Designing a minibinder against SecA

The target is bacterial preprotein translocase subunit SecA.

Target sequence: MAKIGRNEPCPCRSGKKFKHCCGLKVAEKQVPLTPEQALKITLMGGVEDVQLAAENKKVVQKELGVFYFYSTAAGDAWLLEMTECDCVQLARGGERLEPPIDENPETIEINWSHTFAIQDKQFEMTAYADKVVSVLADAPSHEISAAVRRIRKKFTASELQQVHVTQPSE

Starting binder sequence: NEALIEVFYEMRYLASRYLRRRKRQGKLSETQYEQARRNFHEELQELLYENEDDDGDDDEVAARIRREAFKILRRQ

This is the structural model for those sequences.
Amino acid sequence: MAKIGRNEPCPCRSGKKFKHCCGLKVAEKQVPLTPEQALKITLMGGVEDVQLAAENKKVVQKELGVFYFYSTAAGDAWLLEMTECDCVQLARGGERLEPPIDENPETIEINWSHTFAIQDKQFEMTAYADKVVSVLADAPSHEISAAVRRIRKKFTASELQQVHVTQPSE
Amino acid sequence: NEALIEVFYEMRYLASRYLRRRKRQGKLSETQYEQARRNFHEELQELLYENEDDDGDDDEVAARIRREAFKILRRQ
Repeated sequence: MAKIGRNEPCPCRSGKKFKHCCGLKVAEKQVPLTPEQALKITLMGGVEDVQLAAENKKVVQKELGVFYFYSTAAGDAWLLEMTECDCVQLARGGERLEPPIDENPETIEINWSHTFAIQDKQFEMTAYADKVVSVLADAPSHEISAAVRRIRKKFTASELQQVHVTQPSE
Repeated sequence: NEALIEVFYEMRYLASRYLRRRKRQGKLSETQYEQARRNFHEELQELLYENEDDDGDDDEVAARIRREAFKILRRQ
């Protein structure tokens, strides 16, 4: 703390000098954002938001980390995971479904129902249970395809391989 | 900082997936899995605290924190 020059670049990598960035926050006596405060934006919060949008037949899309949420005018909603292209339905015809998610401060576990791929500009999914292939015609396929590429670019190939799992465990 | 929140979420999910795989493969016992999960969570929280006020380029900050988080995970 005391070893940082006031005119040097801030160690927080803001591009600002310390005196105009973290030095000001020290002077203002601000309480730093805690992990608990950061966790108020949660996966289940995103699930609930998109389920509400689906109940209201509102089209929305949202990203959180490797997750992508969308709802449709038909009242459907889906949760997608972009590193392995898994998905699960969150709402159908305006009705909320029980999300297969077990979230706590340390872990997030999800029982995915399908894998997906964008094939010929269509959202195609394959069920884990019976390998039945379906098309979701109202999925925002262009935006999803772009999001998969964008999200995967956040990681090195080595990192993606390190955490890659072909199928979720039961 | 939204970038840090996203890294926190993605790493909680990805680390969970990785550690469960190692347990399923017999590379971690149940007790080792639980300890690794706790150790990773604690170190990830510390990493976030060390960087909570970063006003820098979001992509550059997130990429650096992500690299550090994967280093932490590999040590488990």

All structures and binding outcomes here are computed, not measured.

Is a colleague right to suspect that E to R at position 52 of the binder weakens binding? No, predicted binding is comparable, and the starting design stays. This glutamate in the second helix has no stable partner. Arginine reaches target P35 and the binder shifts, gaining hydrogen bonds from its Y9 to the target backbone but losing the contact between its E6 and target G65.

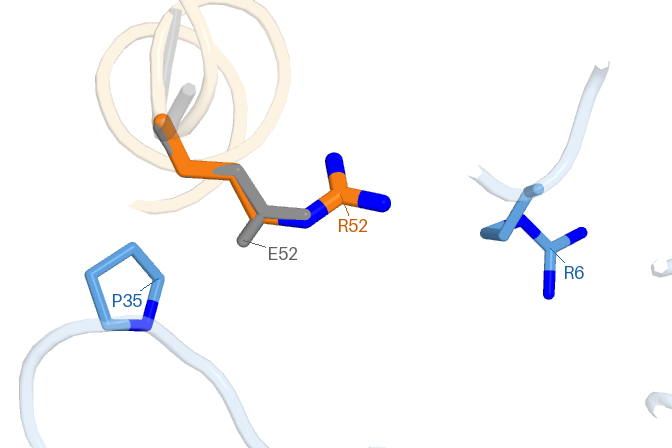
E to R at position 52, with the old side chain gray, the new one orange, and target R6 and P35 blue. In every panel, a dashed line is a polar contact in that particular model; the text counts only contacts that most of the models share.

Is binding tighter or looser after E to D at position 52? Neither, the prediction says, so the replacement is dropped. Aspartate keeps the negative charge on a shorter side chain and, like glutamate, makes no lasting contact with the target.

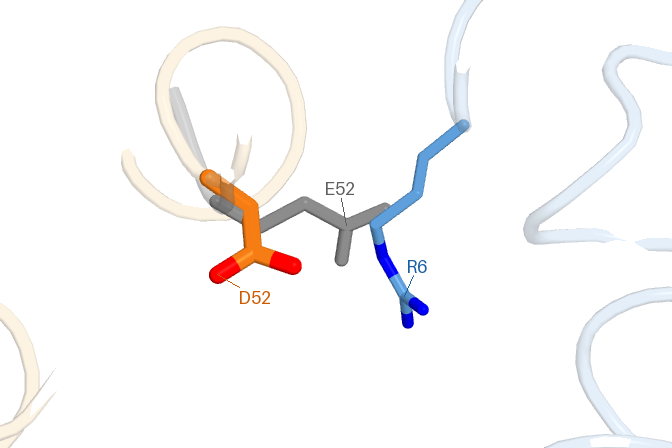
E to D at position 52, shown with target R6.

Is the joint effect of R to Q at position 66 and F to G at position 70 positive, negative or null? Strongly negative for predicted affinity, and both are discarded. In the binder's third helix, R66 rests against target K154 and F155, while F70 covers target F155, E159, Q162 and V163. Their replacements only graze the target, and the binder moves. Lost packing is the likely cause, though this round cannot divide the blame.

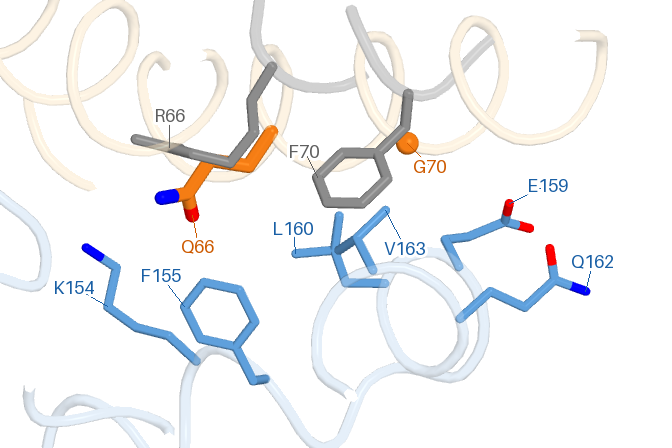
R to Q at position 66 and F to G at position 70, with target K154, F155, E159, Q162 and V163.

Would Y to L at position 13 hurt the binder's grip? Yes, it is predicted to weaken binding, so tyrosine stays. From the first helix, its ring lies against target F67, E81, I108, I110 and W112, and it hydrogen bonds to W112. Leucine retains only F67 and E81 as the pose shifts, suggesting that it is too small to span this largely hydrophobic patch.

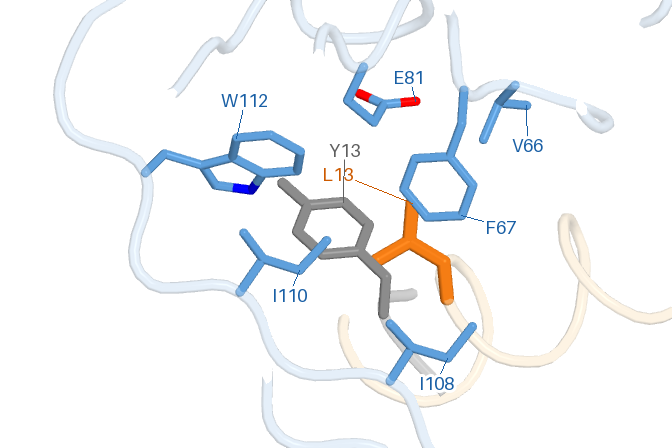
Y to L at position 13, with target F67, E81, I108, I110 and W112.

Would E to K at position 10 tighten or loosen the grip? Loosen it greatly, in the model, and it is rejected. This first-helix glutamate sits against target G65 and V66 and forms a salt bridge with target K154. Lysine keeps that packing and adds target F155, but puts a positive charge beside K154. Turning attraction into repulsion probably outweighs the added contact.

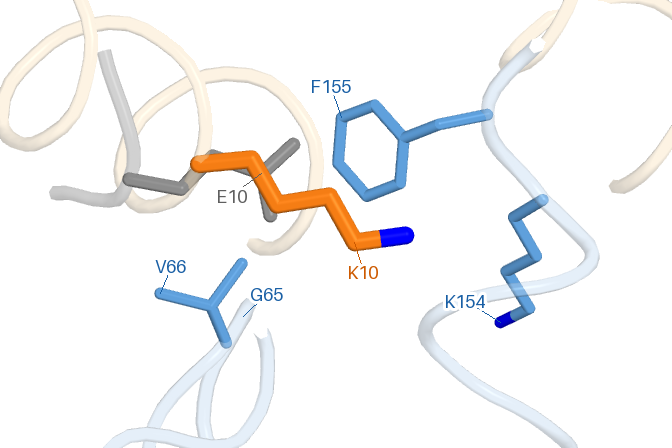
E to K at position 10, with target G65, V66, K154 and F155.

Is it true that E to R at position 6 gives poorer binding than the best design so far? No, computed binding is similar, and the design stays as it is. Glutamate, in the first helix, touches target G65, whereas arginine merely brushes target I41 and L64. Binder E10 loses its salt bridge to target K154 while binder Y49 gains contact with target V26, changes that may offset each other.

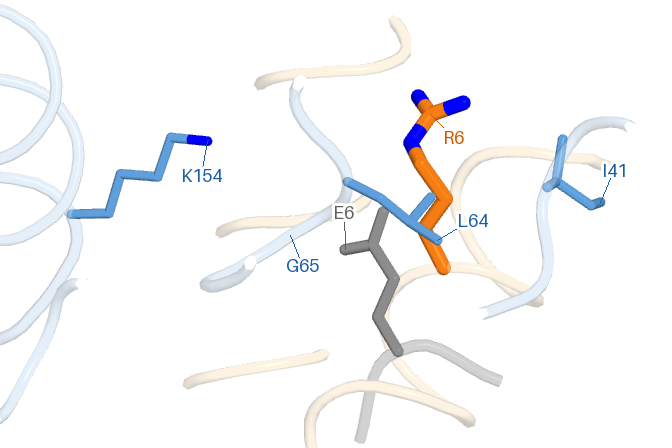
E to R at position 6, with target I41, L64, G65 and K154.

Tighter or looser binding after L to R at position 14 together with Y to Q at position 33? Much looser, by prediction, so neither is kept. Binder L14, in the first helix, meets hydrophobic target F155 and V163. Arginine still does, and also bonds with target E81 and T83, but the binder shifts and loses the salt bridges from its E10 and R17 to target K154 and E81. A charge here may disturb its neighbors. However, the faint contact of binder Y33 with target E109 also disappears, so the cause is not isolated.

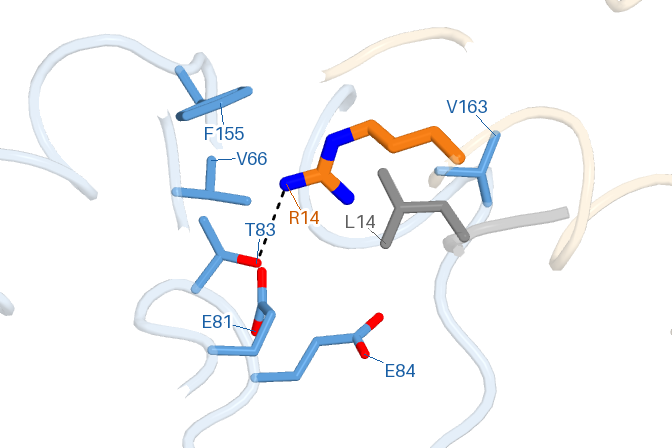
L to R at position 14, with target E81, T83, F155 and V163.

Is the effect of R to K at position 20 on affinity positive, negative or null? Essentially null, as computed, and arginine stays. This first-helix arginine leans on target E109, and lysine makes a salt bridge there instead. Meanwhile binder R17 trades target E81 and T83 for D86. Either positive side chain seems to suit this acidic neighborhood.

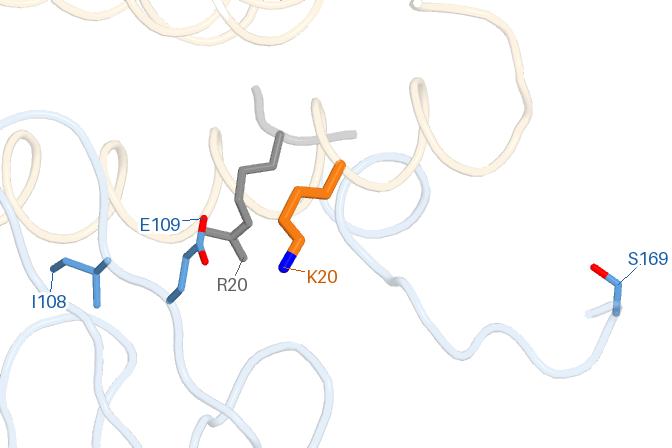
R to K at position 20, with target I108 and E109.

Would Y to N at position 13 with R to Y at position 38 hurt the grip? Yes, predicted binding is far weaker, and the pair is dropped. The replacements remove the ring that spans the patch around target F67 and W112, and the second-helix charge that pairs with target E106. No reliable bound structure emerges, so the new contacts are unknown. The earlier leucine result makes position 13 a plausible cause.

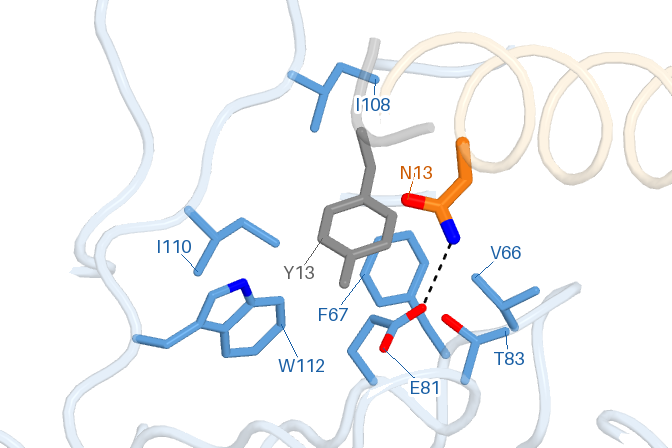
Y to N at position 13, with target F67, E81, I108 and W112.

Would Y to F at position 13 with R to Q at position 37 tighten or loosen the grip? Neither, according to the model, and the best design so far stands. Phenylalanine loses target I110 and W112, including the hydrogen bond, but holds F67, E81 and I108 and adds V66. In the second helix, glutamine keeps arginine's contact with target T107 without its salt bridge to E106. Set beside leucine and asparagine, this suggests that the ring at position 13 matters more than its hydroxyl.

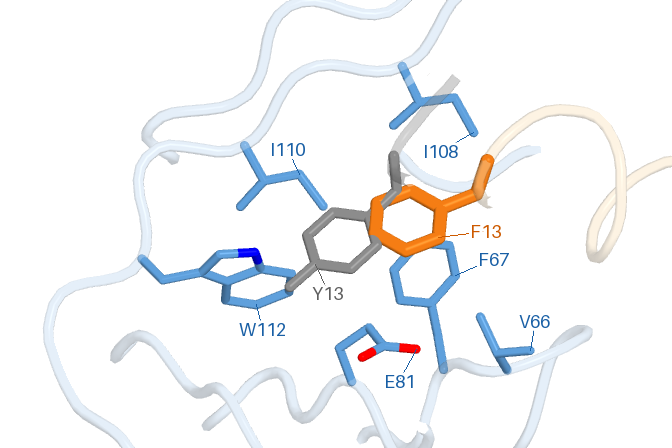
Y to F at position 13, with target V66, F67, E81, I108 and W112.

Is a colleague right to expect poorer binding from R to Q at position 67? No, modelled binding is comparable, though the replacement is not adopted. This third-helix arginine hydrogen bonds to the backbone of target K154 and pairs with E159, while glutamine scarcely reaches E159. The contacts do not explain why the loss costs so little.

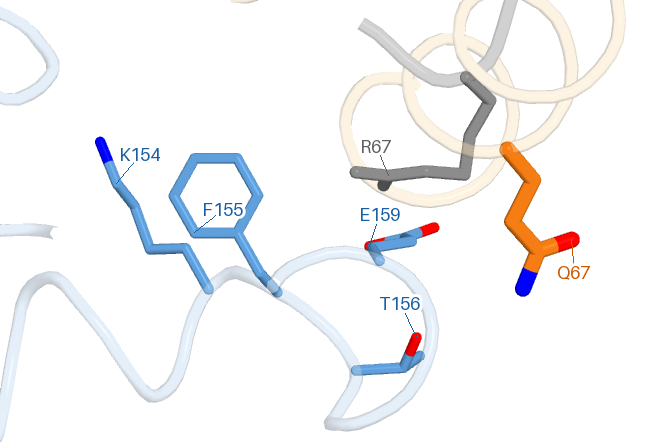
R to Q at position 67, with target K154 and E159.

Tighter or looser binding after R to A at position 66? Looser, in the prediction, so arginine remains. Alanine removes a positive charge near target K154, but also gives up packing against that lysine and nearly all contact with target F155, and the binder shifts. Arginine's long side chain apparently contributes more than its charge costs.

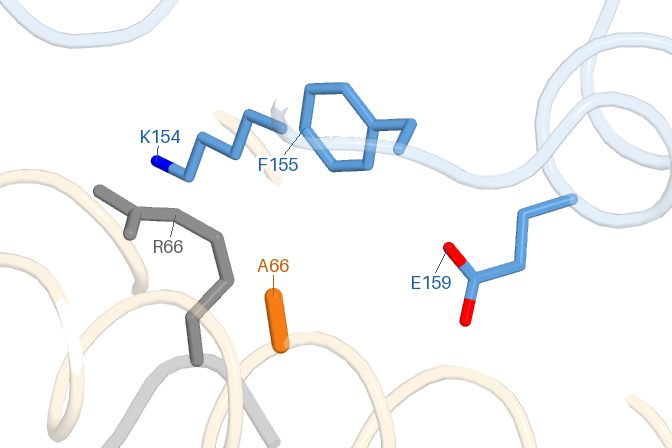
R to A at position 66, with target K154, F155 and E159.

Is the effect of D to W at position 55 positive, negative or null? Null for predicted affinity, and it is set aside. Aspartate sits in a binder loop with no regular target partner. Tryptophan reaches hydrophobic target V31 and L33, but a contact from a possibly mobile loop may be worth little.

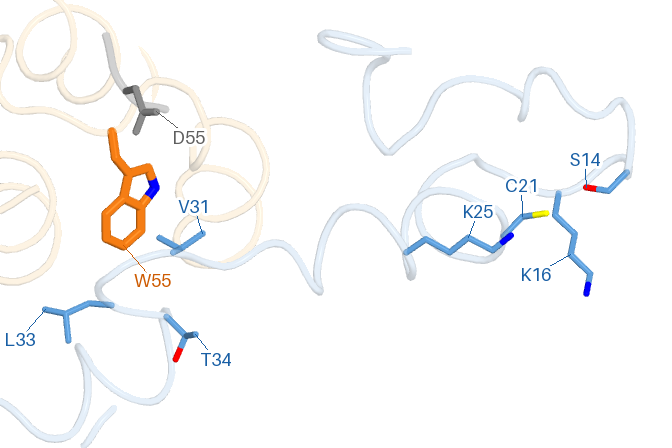
D to W at position 55, with target V31 and L33.

Would L to A at position 14 with L to Y at position 73 hurt the grip? Yes, computed binding falls sharply, and both leucines stay. Binder L14 nestles against target F155 and V163, while L73, in the third helix, only skims target Q162 and V163. The variant cannot be placed on the target with confidence. Alanine may leave a hollow, or tyrosine may crowd the interface.

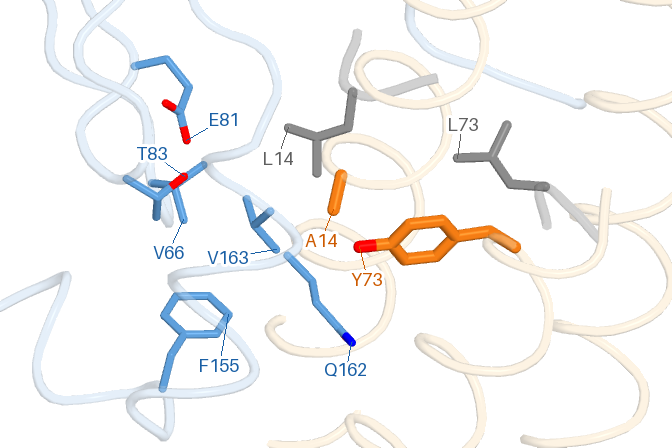
L to A at position 14 and L to Y at position 73, with target F155, Q162 and V163.

Would E to Y at position 52 with R to I at position 74 tighten or loosen the grip? Neither is expected, and the pair is not retained. Unlike glutamate, tyrosine lies along target L33, T34 and P35, hydrogen bonding to the backbone there. Isoleucine, in the third helix, still touches target Q162 but loses arginine's hydrogen bond to it. Gains and losses may cancel, or both positions may matter little.

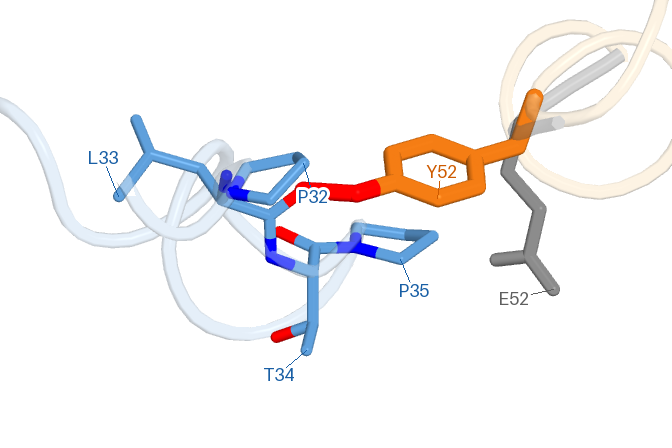
E to Y at position 52, with target L33, T34 and P35.

Is it true that Y to W at position 18 with L to V at position 73 binds more poorly than the best design so far? No, predicted binding is about equal, and the starting design still stands. In the first helix, tryptophan rests on target Q162 as tyrosine does, and valine, like leucine, hardly meets the target. Both replacements seem to preserve the original roles.

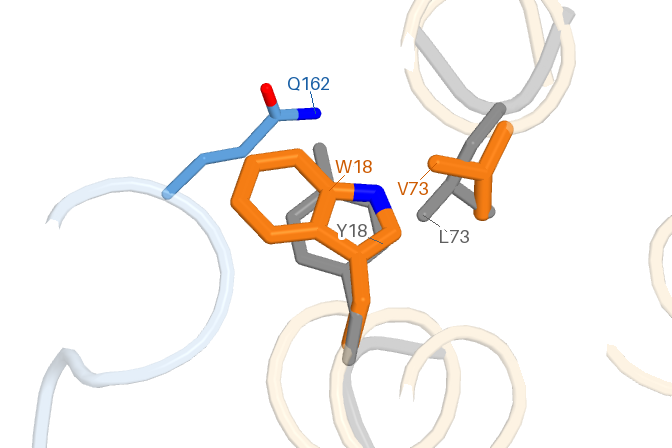
Y to W at position 18 and L to V at position 73, with target Q162.

Tighter or looser binding after L to F at position 14? Tighter, by prediction, and this becomes the best design so far. Phenylalanine keeps leucine's contacts with target F155 and V163 and extends to V66. The gain comes even though the pose shifts and binder R17 loses its bonds to target E81 and T83 and its packing against E84. A larger, uncharged side chain probably fills this hydrophobic site better, which fits the poor showing of the pairs containing alanine or arginine here.

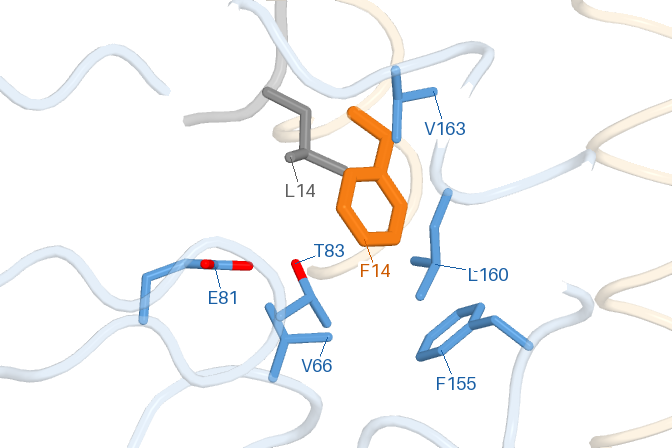
L to F at position 14, with target V66, F155 and V163.

With binder F14 in place, is the effect of E to N at position 6 plus F to Y at position 8 positive, negative or null? Positive for computed affinity, and both first-helix replacements are kept. Asparagine preserves glutamate's contact with target G65 and adds a hydrogen bond to its backbone, while either ring at position 8 only grazes target P105. Binder Y9 gains packing against target L43 and L64, and binder R12 against target P105. The new hydrogen bond may help, but neither replacement is tested alone.

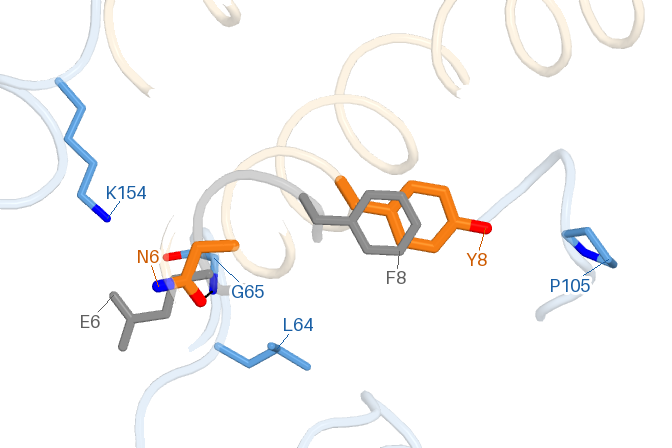
E to N at position 6 and F to Y at position 8, with target L64, G65 and P105.

The best design overall carries N6, Y8 and F14, and is predicted to bind far better than the start, with a confidently modelled interface.

Final binder sequence: NEALINVYYEMRYFASRYLRRRKRQGKLSETQYEQARRNFHEELQELLYENEDDDGDDDEVAARIRREAFKILRRQ

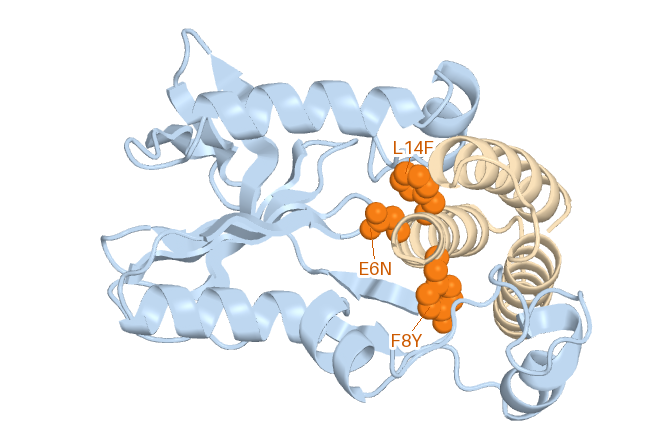
The whole final complex, with the target pale blue, the binder pale orange and the side chains that differ from the start as orange spheres.

The predictions favor a binder that anchors its first helix with aromatic side chains: tyrosine or phenylalanine at position 13 against target F67 and I108, and phenylalanine at position 14 against target V66, F155 and V163. They also favor glutamate at position 10, facing target K154, and asparagine at position 6 together with tyrosine at position 8. In the third helix, they favor bulk over target F155, supplied by the long arginine at position 66 and probably the ring at position 70.

The binder's positive R12, R17, R20 and R37 complement target E103, E84, E109 and E106 respectively, though some salt bridges can be lost at little predicted cost. Extra contacts from positions 52 and 55 bring no evident gain. The changes to avoid, on these predictions, are a positive charge at position 10, a smaller nonaromatic residue at position 13 and a cut-down side chain at position 66. Paired replacements also cast doubt on a tiny or charged residue at position 14 and on glycine at position 70.